Antibody substitutions against a Bacillales mRNA interferase

The target is an mRNA interferase from Bacillales, with the sequence: MKRGDVYLADLSPVKGSEQGGKRPVVIIQNNTGNKYSPTVIVAAITGKINKAKIPTHVEIDADTYHLDMDSVILLEQIRTIDKKRLLERLTNLSEEKMKEVDNALAISVDLHPLT

The starting antibody Fv, numbered sequentially along each chain, is: VH: QVQLKQSGPGLVQPSQSLSITCTVSGFSLNEGRAHWVRQSPGKGLEWLGVIKGKRRPTYNTPFTSRLSINKDNSKSQVFFKMNSLQSNDTAIYYCARSDRFSYHIFPYWGQGTLVTVSA VL: DILLTQSPVILSVSPGERVSFSCRASQSEPRRVHWYQQRTNGSPRLLIKYDSYLEDGIPSRFSGSGSGTDFTLSINSVESEDIADYYCQQHSGGLLTFGAGTKLELK

Predicted structure:
């Protein structure tokens, strides 16, 4: 399990506006944590029904990443989950795509260099 | 809703080739993966290979030299071809299909094609 | 290679009894095991996915459990329509394997 891997995960139970059920997630936790921690930090992935144009969303192409449909990573939908919730590894993202994820994540949690 | 219909049964002579067409309805060939599985008295259920999206198929190691899986998205068809059949290749051959994101489990199966390799 | 060993080969039970099917993986690498039912002259039918998730349309008398190397399918009250062969399945490294099956029969 490495940062940038995409897994099918069981996100139930949930509350309120959280998305539950089985859905893809991307691992955004550092690889030291991925090796030694019983938990992992993930961002939810959803199908691309309507094109979202907000800075916390990262598009992923189905053909490039061996998915069944074009999808969007939601960096505002971050969750720490137990590794037992991970059901199946689906694919992995390129370094270039993970740079887009890093930028969206920084925006989502308001991380800016002060200079 | 989702149906997988296989071409009919075959009597095959030793060293001949087997061809089976699996026609898929109610689902796009690009939204899942098509697998082939056979079942014989001697070996039970054996996974043979998979074709996915526009990627090259993956074959189980014993079959890589004689198995070819292809598809035609416009006809919603998956094609299975295996060469150099011998009597121990007598089996029921199934096409099976995964659901979205659950690529290695099979909620959908064809009716099976009985293939008998004569002695 | 990961082997799935199913036991026993045959289960004989009376209607209404609880029955359990065992599947053991040769290594702990498989994360998840799936279960299929196959009636005489039928295609395999998915029952349980990812160890314990009941497939839609499958009666609630079926359940799955287990982790690591040991996995169990259970029927809490056997019905005559449950007479079938039962197979476990796993995948690892892009390869899929099935167990040899357990036959369920009524006394």
């Amino acid at each position: 399990m490495k940062r940038g891997d995409v897994y099918l995960a069981d996100l139930s139970p949930v509350k309120g506006s959280e998305q539950g059920g089985k859905r893809p997630v991307v691992i955004i936790q550092n690889n030291t944590g991925n090796k030694y921690s019983p938990t992992v930090i993930v961002a939810a992935i959803t199908g691309k029904i309507n094109k979202a144009k907000i800075p916390t969303h990262v598009e992923i192409d189905a053909d490039t990443y061996h998915l069944d449909m074009d999808s969007v990573i939601l960096l505002e939908q971050i969750r720490t989950i137990d590794k037992k919730r991970l059901l199946e590894r689906l694919t992995n993202l390129s370094e270039e795509k993970m740079k887009e994820v890093d930028n969206a994540l920084a925006i989502s949690v308001d991380l800016h260099p002060l200079t | 809703q989702v149906q997988l219909k296989q071409s009919g049964p075959g009597l095959v002579q030793p060293s001949q080739s087997l061809s089976i067409t699996c026609t898929v309805s109610g689902f796009s060939l690009n939204e899942g993966r098509a697998h082939w599985v056979r079942q014989s008295p001697g070996k039970g259920l054996e996974w043979l290979g998979v074709i996915k999206g526009k990627r090259r198929p993956t074959y189980n190691t014993p079959f890589t030299s004689r198995l070819s899986i292809n598809k035609d998205n416009s006809k919603s068809q998956v094609f299975f071809k295996m060469n150099s059949l011998q009597s121990n290749d007598t089996a029921i051959y199934y096409c099976a299909r995964s659901d979205r994101f659950s690529y290695h489990i099979f909620p959908y199966w064809g009716q099976g094609t009985l293939v008998t390799v004569s002695a | 290679d990961i082997l799935l060993t199913q036991s026993p080969v045959i289960l004989s039970v009376s209607p209404g009894e609880r029955v359990s099917f065992s599947c053991r993986a040769s290594q702990s690498e498989p994360r998840r095991v799936h279960w299929y039912q196959q009636r005489t002259n039928g295609s395999p039918r998915l029952l349980i996915k990812y160890d314990s998730y009941l497939e839609d349309g499958i009666p609630s008398r079926f359940s799955g459990s287990g982790s690591g190397t040991d996995f169990t399918l259970s029927i809490n009250s056997v019905e005559s329509e449950d007479i079938a062969d039962y197979y476990c399945q796993q995948h690892s490294g892009g390869l899929l394997t099935f167990g040899a099956g357990t036959k369920l029969e009524l006394k």

Every structure here, and every gain, loss or lack of change, is computed rather than measured.

Trial 1 combines heavy Y103F with light R32Q. The tyrosine, in CDR-H3, hydrogen-bonds to the backbone of target D68 and lies against D68 and L90; the CDR-L1 arginine bonds to the backbone of target K84 and L86 and rests on L87. Predicted affinity falls sharply, and no reliable pose emerges. Losing the hydroxyl or the long guanidinium donor could each cost a backbone anchor. The starting design remains the reference, the best so far.

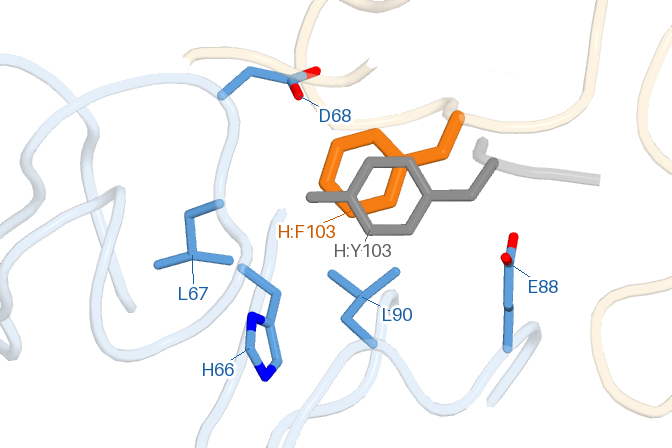
Heavy Y103F near target D68 and L90, with the old side chain gray, the new orange and target residues blue. Here and below, any dashes link polar atoms that lie close in one sampled model; the text goes by what most predictions agree on, which may be fewer bonds.

Trial 2 makes heavy E31K, S102D and Y103D. In CDR-H1, E31 grazes target D68; S102 brushes target L8 and E88, and Y103 spans target D68 and L90. This is a much poorer predicted binder, with no dependable pose. Two new carboxylates near the target's acidic D68 and E88 may be repelled, and the aromatic ring is gone too.

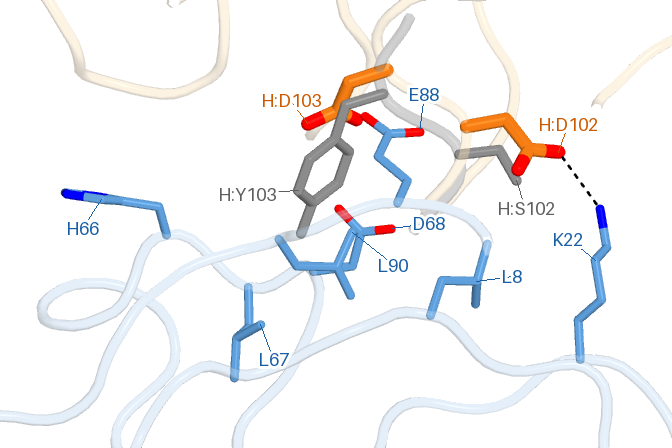
Heavy S102D and Y103D near target L8, D68, E88 and L90.

Trial 3 changes CDR-L2 with light Y50L and Y53K. Y50 covers target L8 and L87 and hydrogen-bonds to E88, while Y53 bonds to target D10 and lies along K22 and L87. The modelled interaction gets much weaker, and the binder's placement is uncertain. Each tyrosine offers both a broad face and a donor for a carboxylate, a combination the replacements probably cannot match.

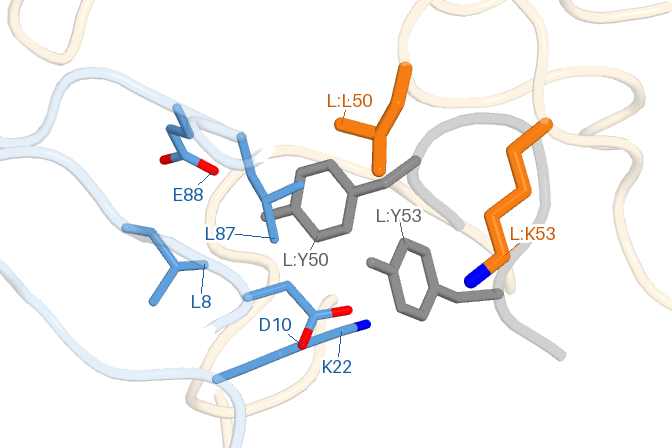
Light Y50L and Y53K near target L8, D10, K22, L87 and E88.

Trial 4 brings together heavy R100W, heavy Y103H and light Y50M. R100, in CDR-H3, leans on target M69; the tyrosines bond to target D68 and E88, respectively. The predicted effect is strongly negative. Without a trustworthy pose no single substitution can be blamed, though removing both tyrosines is a plausible cause.

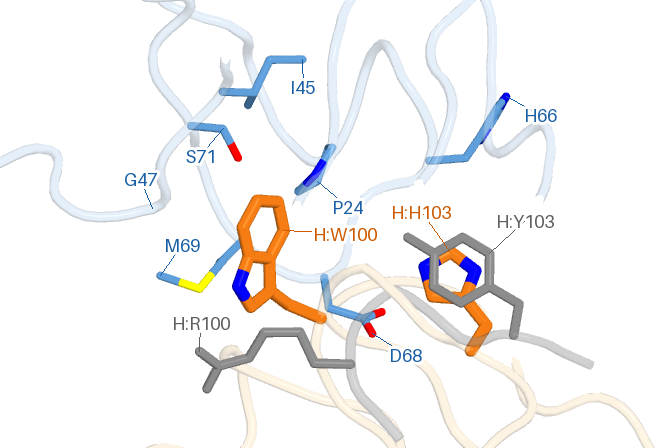
Heavy R100W and Y103H near target H66, D68 and M69.

Trial 5 pairs heavy R55H in CDR-H2 with light H91K in CDR-L3. The arginine hydrogen-bonds to target H66 and the D63 backbone and packs against H66; the histidine rests on target E88. Predicted affinity is about unchanged. Heavy H55 keeps the H66 contacts but loses the backbone bond, light K91 only skims E88, and heavy K54 settles against target D63, perhaps compensating. The reference stays.

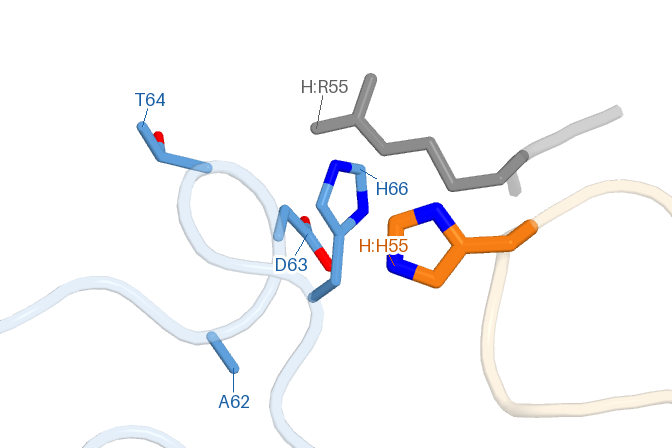
Heavy R55H near target D63 and H66.

Trial 6 introduces heavy F101S and Y103K in CDR-H3. F101 sits against target P24 and L90, and Y103 against target D68 and L90. Predicted affinity is far lower, with no credible pose. Lysine might seem suited to D68, but stripping both rings probably leaves the nonpolar patch poorly covered.

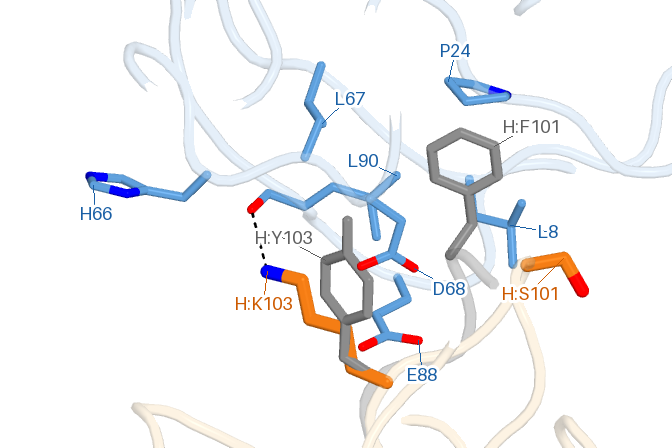
Heavy F101S and Y103K near target P24, D68 and L90.

Trial 7 makes heavy K52Y and F101W. K52, in CDR-H2, has no consistent target contact, while F101 touches target P24 and L90. Predicted affinity rises. The indole keeps P24 and reaches M69 in place of L90, Y52 brushes target H66, L67 and D68, and heavy K54 meets target D63. A larger ring on nonpolar surface is a reasonable explanation, although the pair is not separated. This becomes the reference.

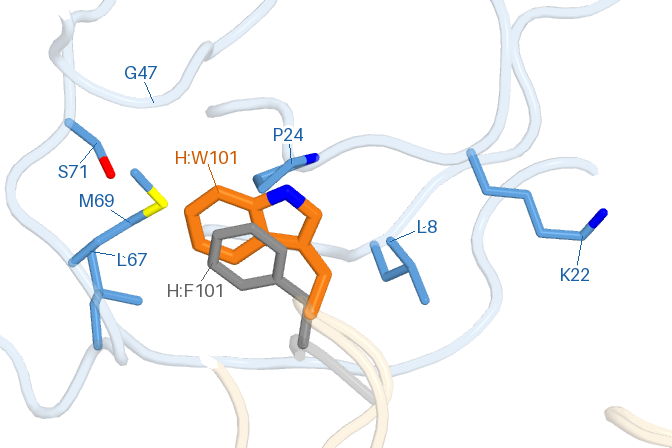
Heavy F101W near target P24 and M69.

Trial 8 combines heavy R56S, heavy W101G and light H91K. R56, in CDR-H2, makes no lasting contact, W101 covers target P24 and M69, and H91 now hydrogen-bonds to target E88. The variant is a poorer predicted binder. The G101 backbone bonds to target D68, K91 forms a salt bridge with E88, and heavy Y103 gains target L67, but these apparently cannot replace the indole's packing.

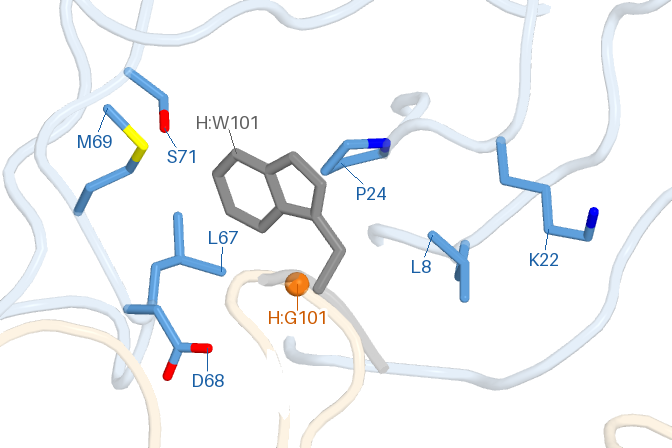
Heavy W101G near target P24, D68 and M69.

Trial 9 tries heavy Y52T and R55L. Y52 lightly touches target H66 through D68, and R55 bonds to target H66 and the D63 backbone. The predicted effect is neutral. T52 grazes D68, and L55 lies against D63 and H66 without hydrogen bonds. Packing seems sufficient at heavy 55, and the tolerated loss of Y52 hints that W101 mattered more in trial 7. Neither substitution is kept.

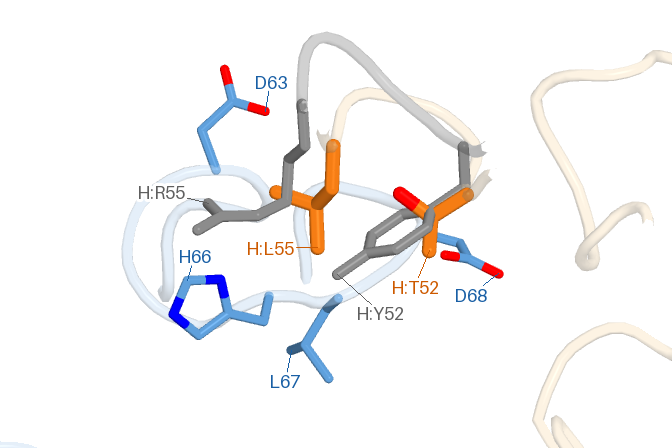
Heavy Y52T and R55L near target D63, H66 and D68.

Trial 10 makes heavy G53A in CDR-H2 and light P30M in CDR-L1, where neither old residue consistently touches the target. The modelled interaction gets stronger. A53 now packs against target D68 and heavy Y103 adds target L67, while M30 makes no steady contact. Heavy R33 loses its bond to the target H66 backbone, and heavy R55 its bonds to target D63 and H66. A snugger fit around D68 may outweigh those losses, though M30 could act indirectly. Both enter the reference.

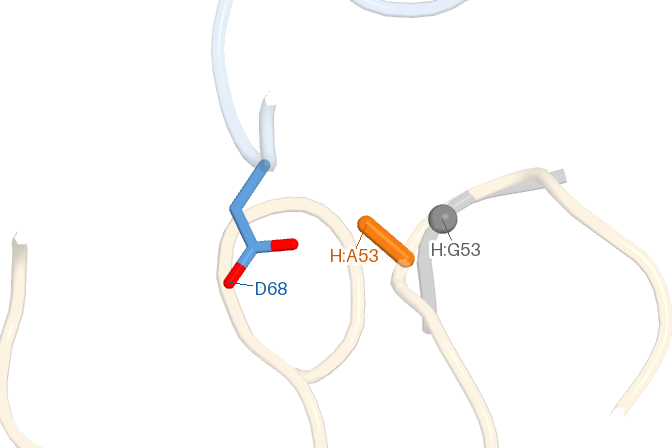
Heavy G53A beside target D68.

Trial 11 pairs heavy Y103H with I105V. The tyrosine lies across target L67, D68 and L90 and bonds to the D68 backbone; I105, also in CDR-H3, has no regular contact. Predicted affinity is lower. H103 bonds to and packs against D68 but loses both leucines, even as heavy R55 regains its bond to target H66. The smaller, more polar ring is the likelier cause.

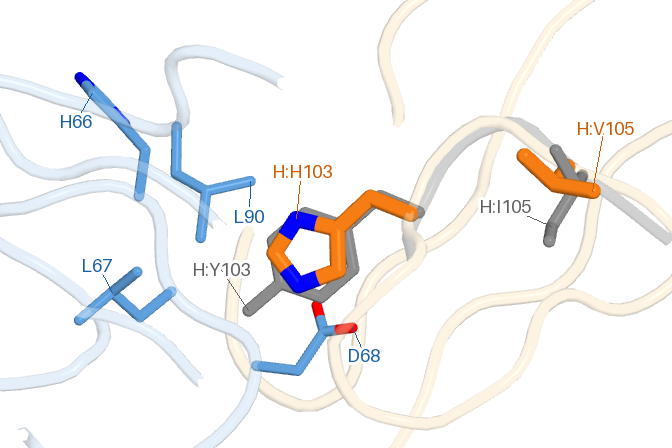
Heavy Y103H and I105V near target L67, D68 and L90.

Trial 12 introduces heavy R56S, heavy S102M and light R31E. Only S102 touches the target, and just faintly, at L8. The result is a better predicted binder. M102 packs against L8, while S56 and light E31, in CDR-L1, remain without steady contacts. Methionine reaching the leucine is the apparent gain, although the two charge changes may contribute. All three are carried into the reference.

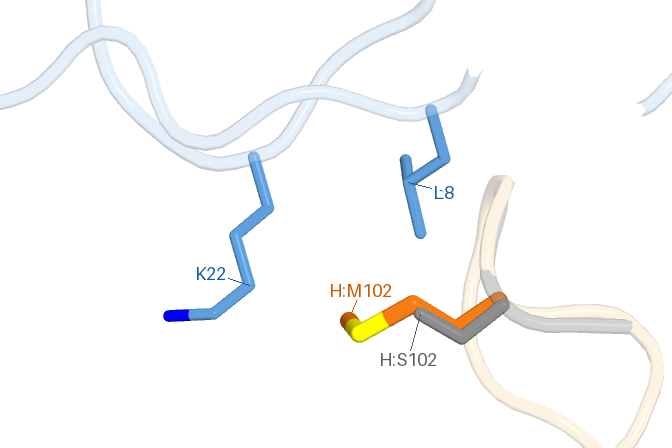
Heavy S102M near target L8 and K22.

Trial 13 combines heavy W101F with light Y50E. W101 rests on target P24 and M69; Y50 covers target L8 and L87 and bonds to E88. Predicted affinity falls steeply, leaving no reliable pose. Since the starting design accommodated phenylalanine, suspicion falls mainly on the glutamate, which puts negative charge beside E88 and two leucines.

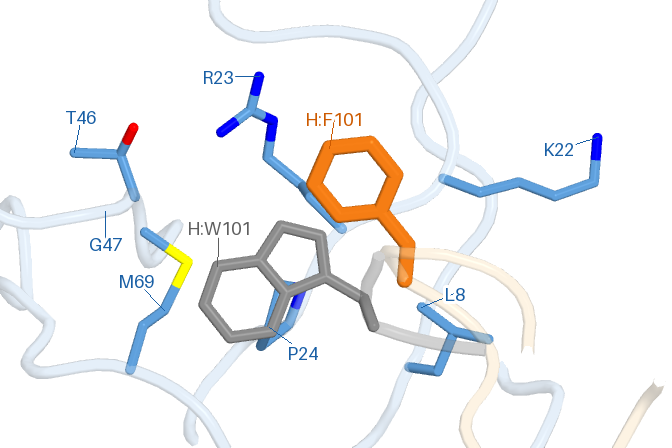
Heavy W101F near target P24 and M69, with the variant laid onto the earlier design's pose.

Trial 14 makes heavy R100L and Y103H. R100 lies against target M69, and Y103 spans target L67, D68 and L90. The predicted effect is strongly negative. L100 shifts to D68, H103 keeps only L90, and heavy R33 stops packing on D68. Heavy W101 picks up target L67 and a backbone bond to D68, and heavy R55 bonds to target H66, but this rearrangement seems a poor exchange for the tyrosine's hold and the arginine's charge near an acidic loop.

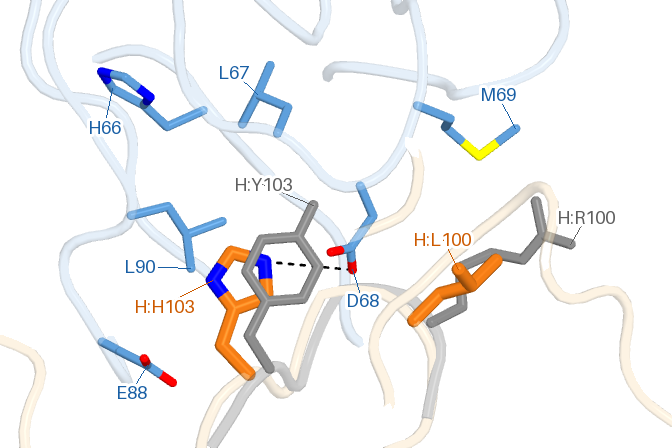
Heavy R100L and Y103H near target D68, M69 and L90.

Trial 15 pairs heavy E31T with light H91K, whose old side chains only graze target D68 and E88, respectively. Predicted affinity holds about level. T31 brushes D68 and M69, and K91 forms a salt bridge with E88. That bridge may barely repay the cost of shedding water, consistent with no gain in the earlier trials containing H91K. The reference is unchanged.

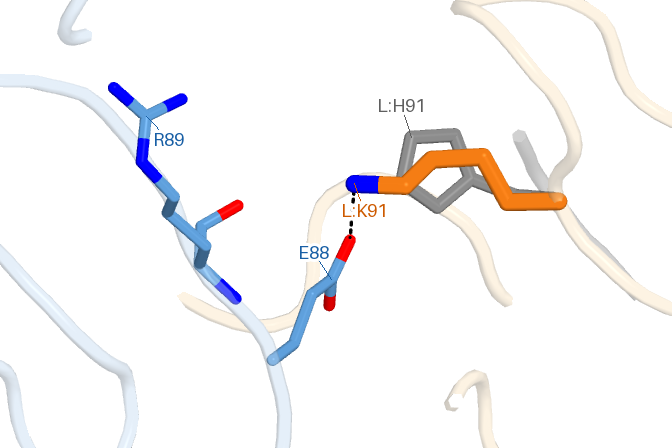
Light H91K near target E88 and R89.

Trial 16 makes heavy Y103H and H104S. Y103 holds target L67, D68 and L90, while its neighbour H104 bonds to and packs against target E88. The modelled interaction gets weaker. Both new residues hydrogen-bond to E88, and H103 also bonds to D68 and keeps L90, but their packing on L67 and E88 is gone. Heavy R55, R100 and W101 gain contacts with target H66, D68 and L67, respectively, while heavy R33 loses its packing and salt bridge with D68. Extra hydrogen bonds seem unable to offset these losses.

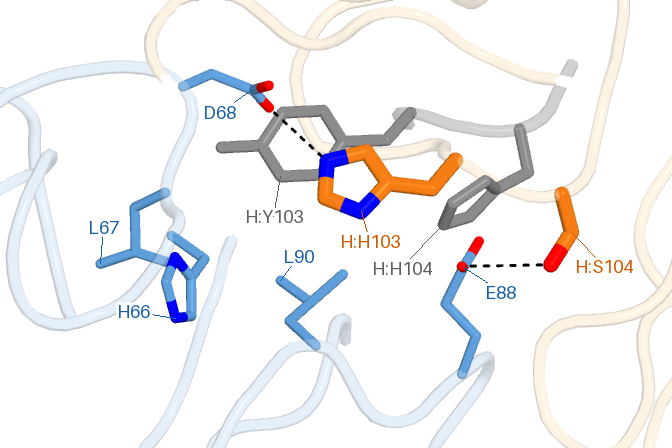
Heavy Y103H and H104S near target L67, D68, E88 and L90.

The best design is the reference from trial 12, carrying heavy K52Y, G53A, R56S, F101W and S102M with light P30M and R31E. Its predicted affinity is far higher than the start's, and its interface is confidently modelled. Its sequence is: VH: QVQLKQSGPGLVQPSQSLSITCTVSGFSLNEGRAHWVRQSPGKGLEWLGVIYAKRSPTYNTPFTSRLSINKDNSKSQVFFKMNSLQSNDTAIYYCARSDRWMYHIFPYWGQGTLVTVSA VL: DILLTQSPVILSVSPGERVSFSCRASQSEMERVHWYQQRTNGSPRLLIKYDSYLEDGIPSRFSGSGSGTDFTLSINSVESEDIADYYCQQHSGGLLTFGAGTKLELK

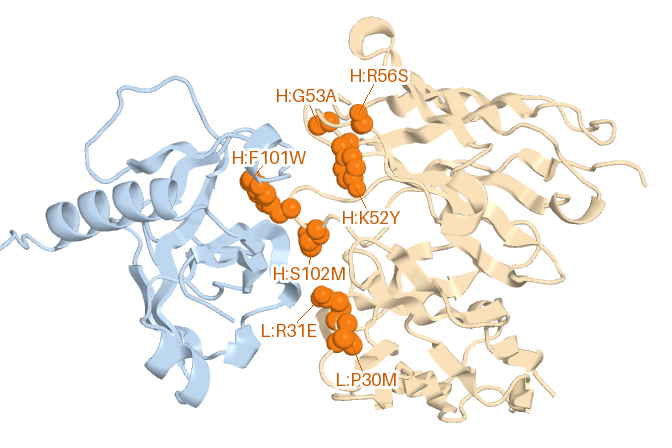
The final complex, target pale blue and binder pale orange, with side chains that differ from the start as orange spheres.

For this target, the predictions favor generous nonpolar packing alongside donors for its acidic residues and exposed backbone. Heavy 101 suits tryptophan against target P24 and M69, heavy 102 methionine against target L8, and heavy 53 a small alanine against target D68. Tyrosine is favored at heavy 103, spanning target L67, D68 and L90, and at light 50 and 53, covering target L87 while bonding to E88 and D10. Every trial that replaced one of these tyrosines fared worse, though always with other substitutions present.

Around that core, the models support keeping heavy R33 and K54 for salt bridges with target D68 and D70, heavy R100 on target M69, heavy H104 on target E88, and light R32 on the target backbone at K84 and L86. Heavy 52 and 55 and light 91 appear more forgiving. The predictions argue against placing carboxylates beside target D68 or E88, and against giving up aromatic packing for an extra hydrogen bond or salt bridge.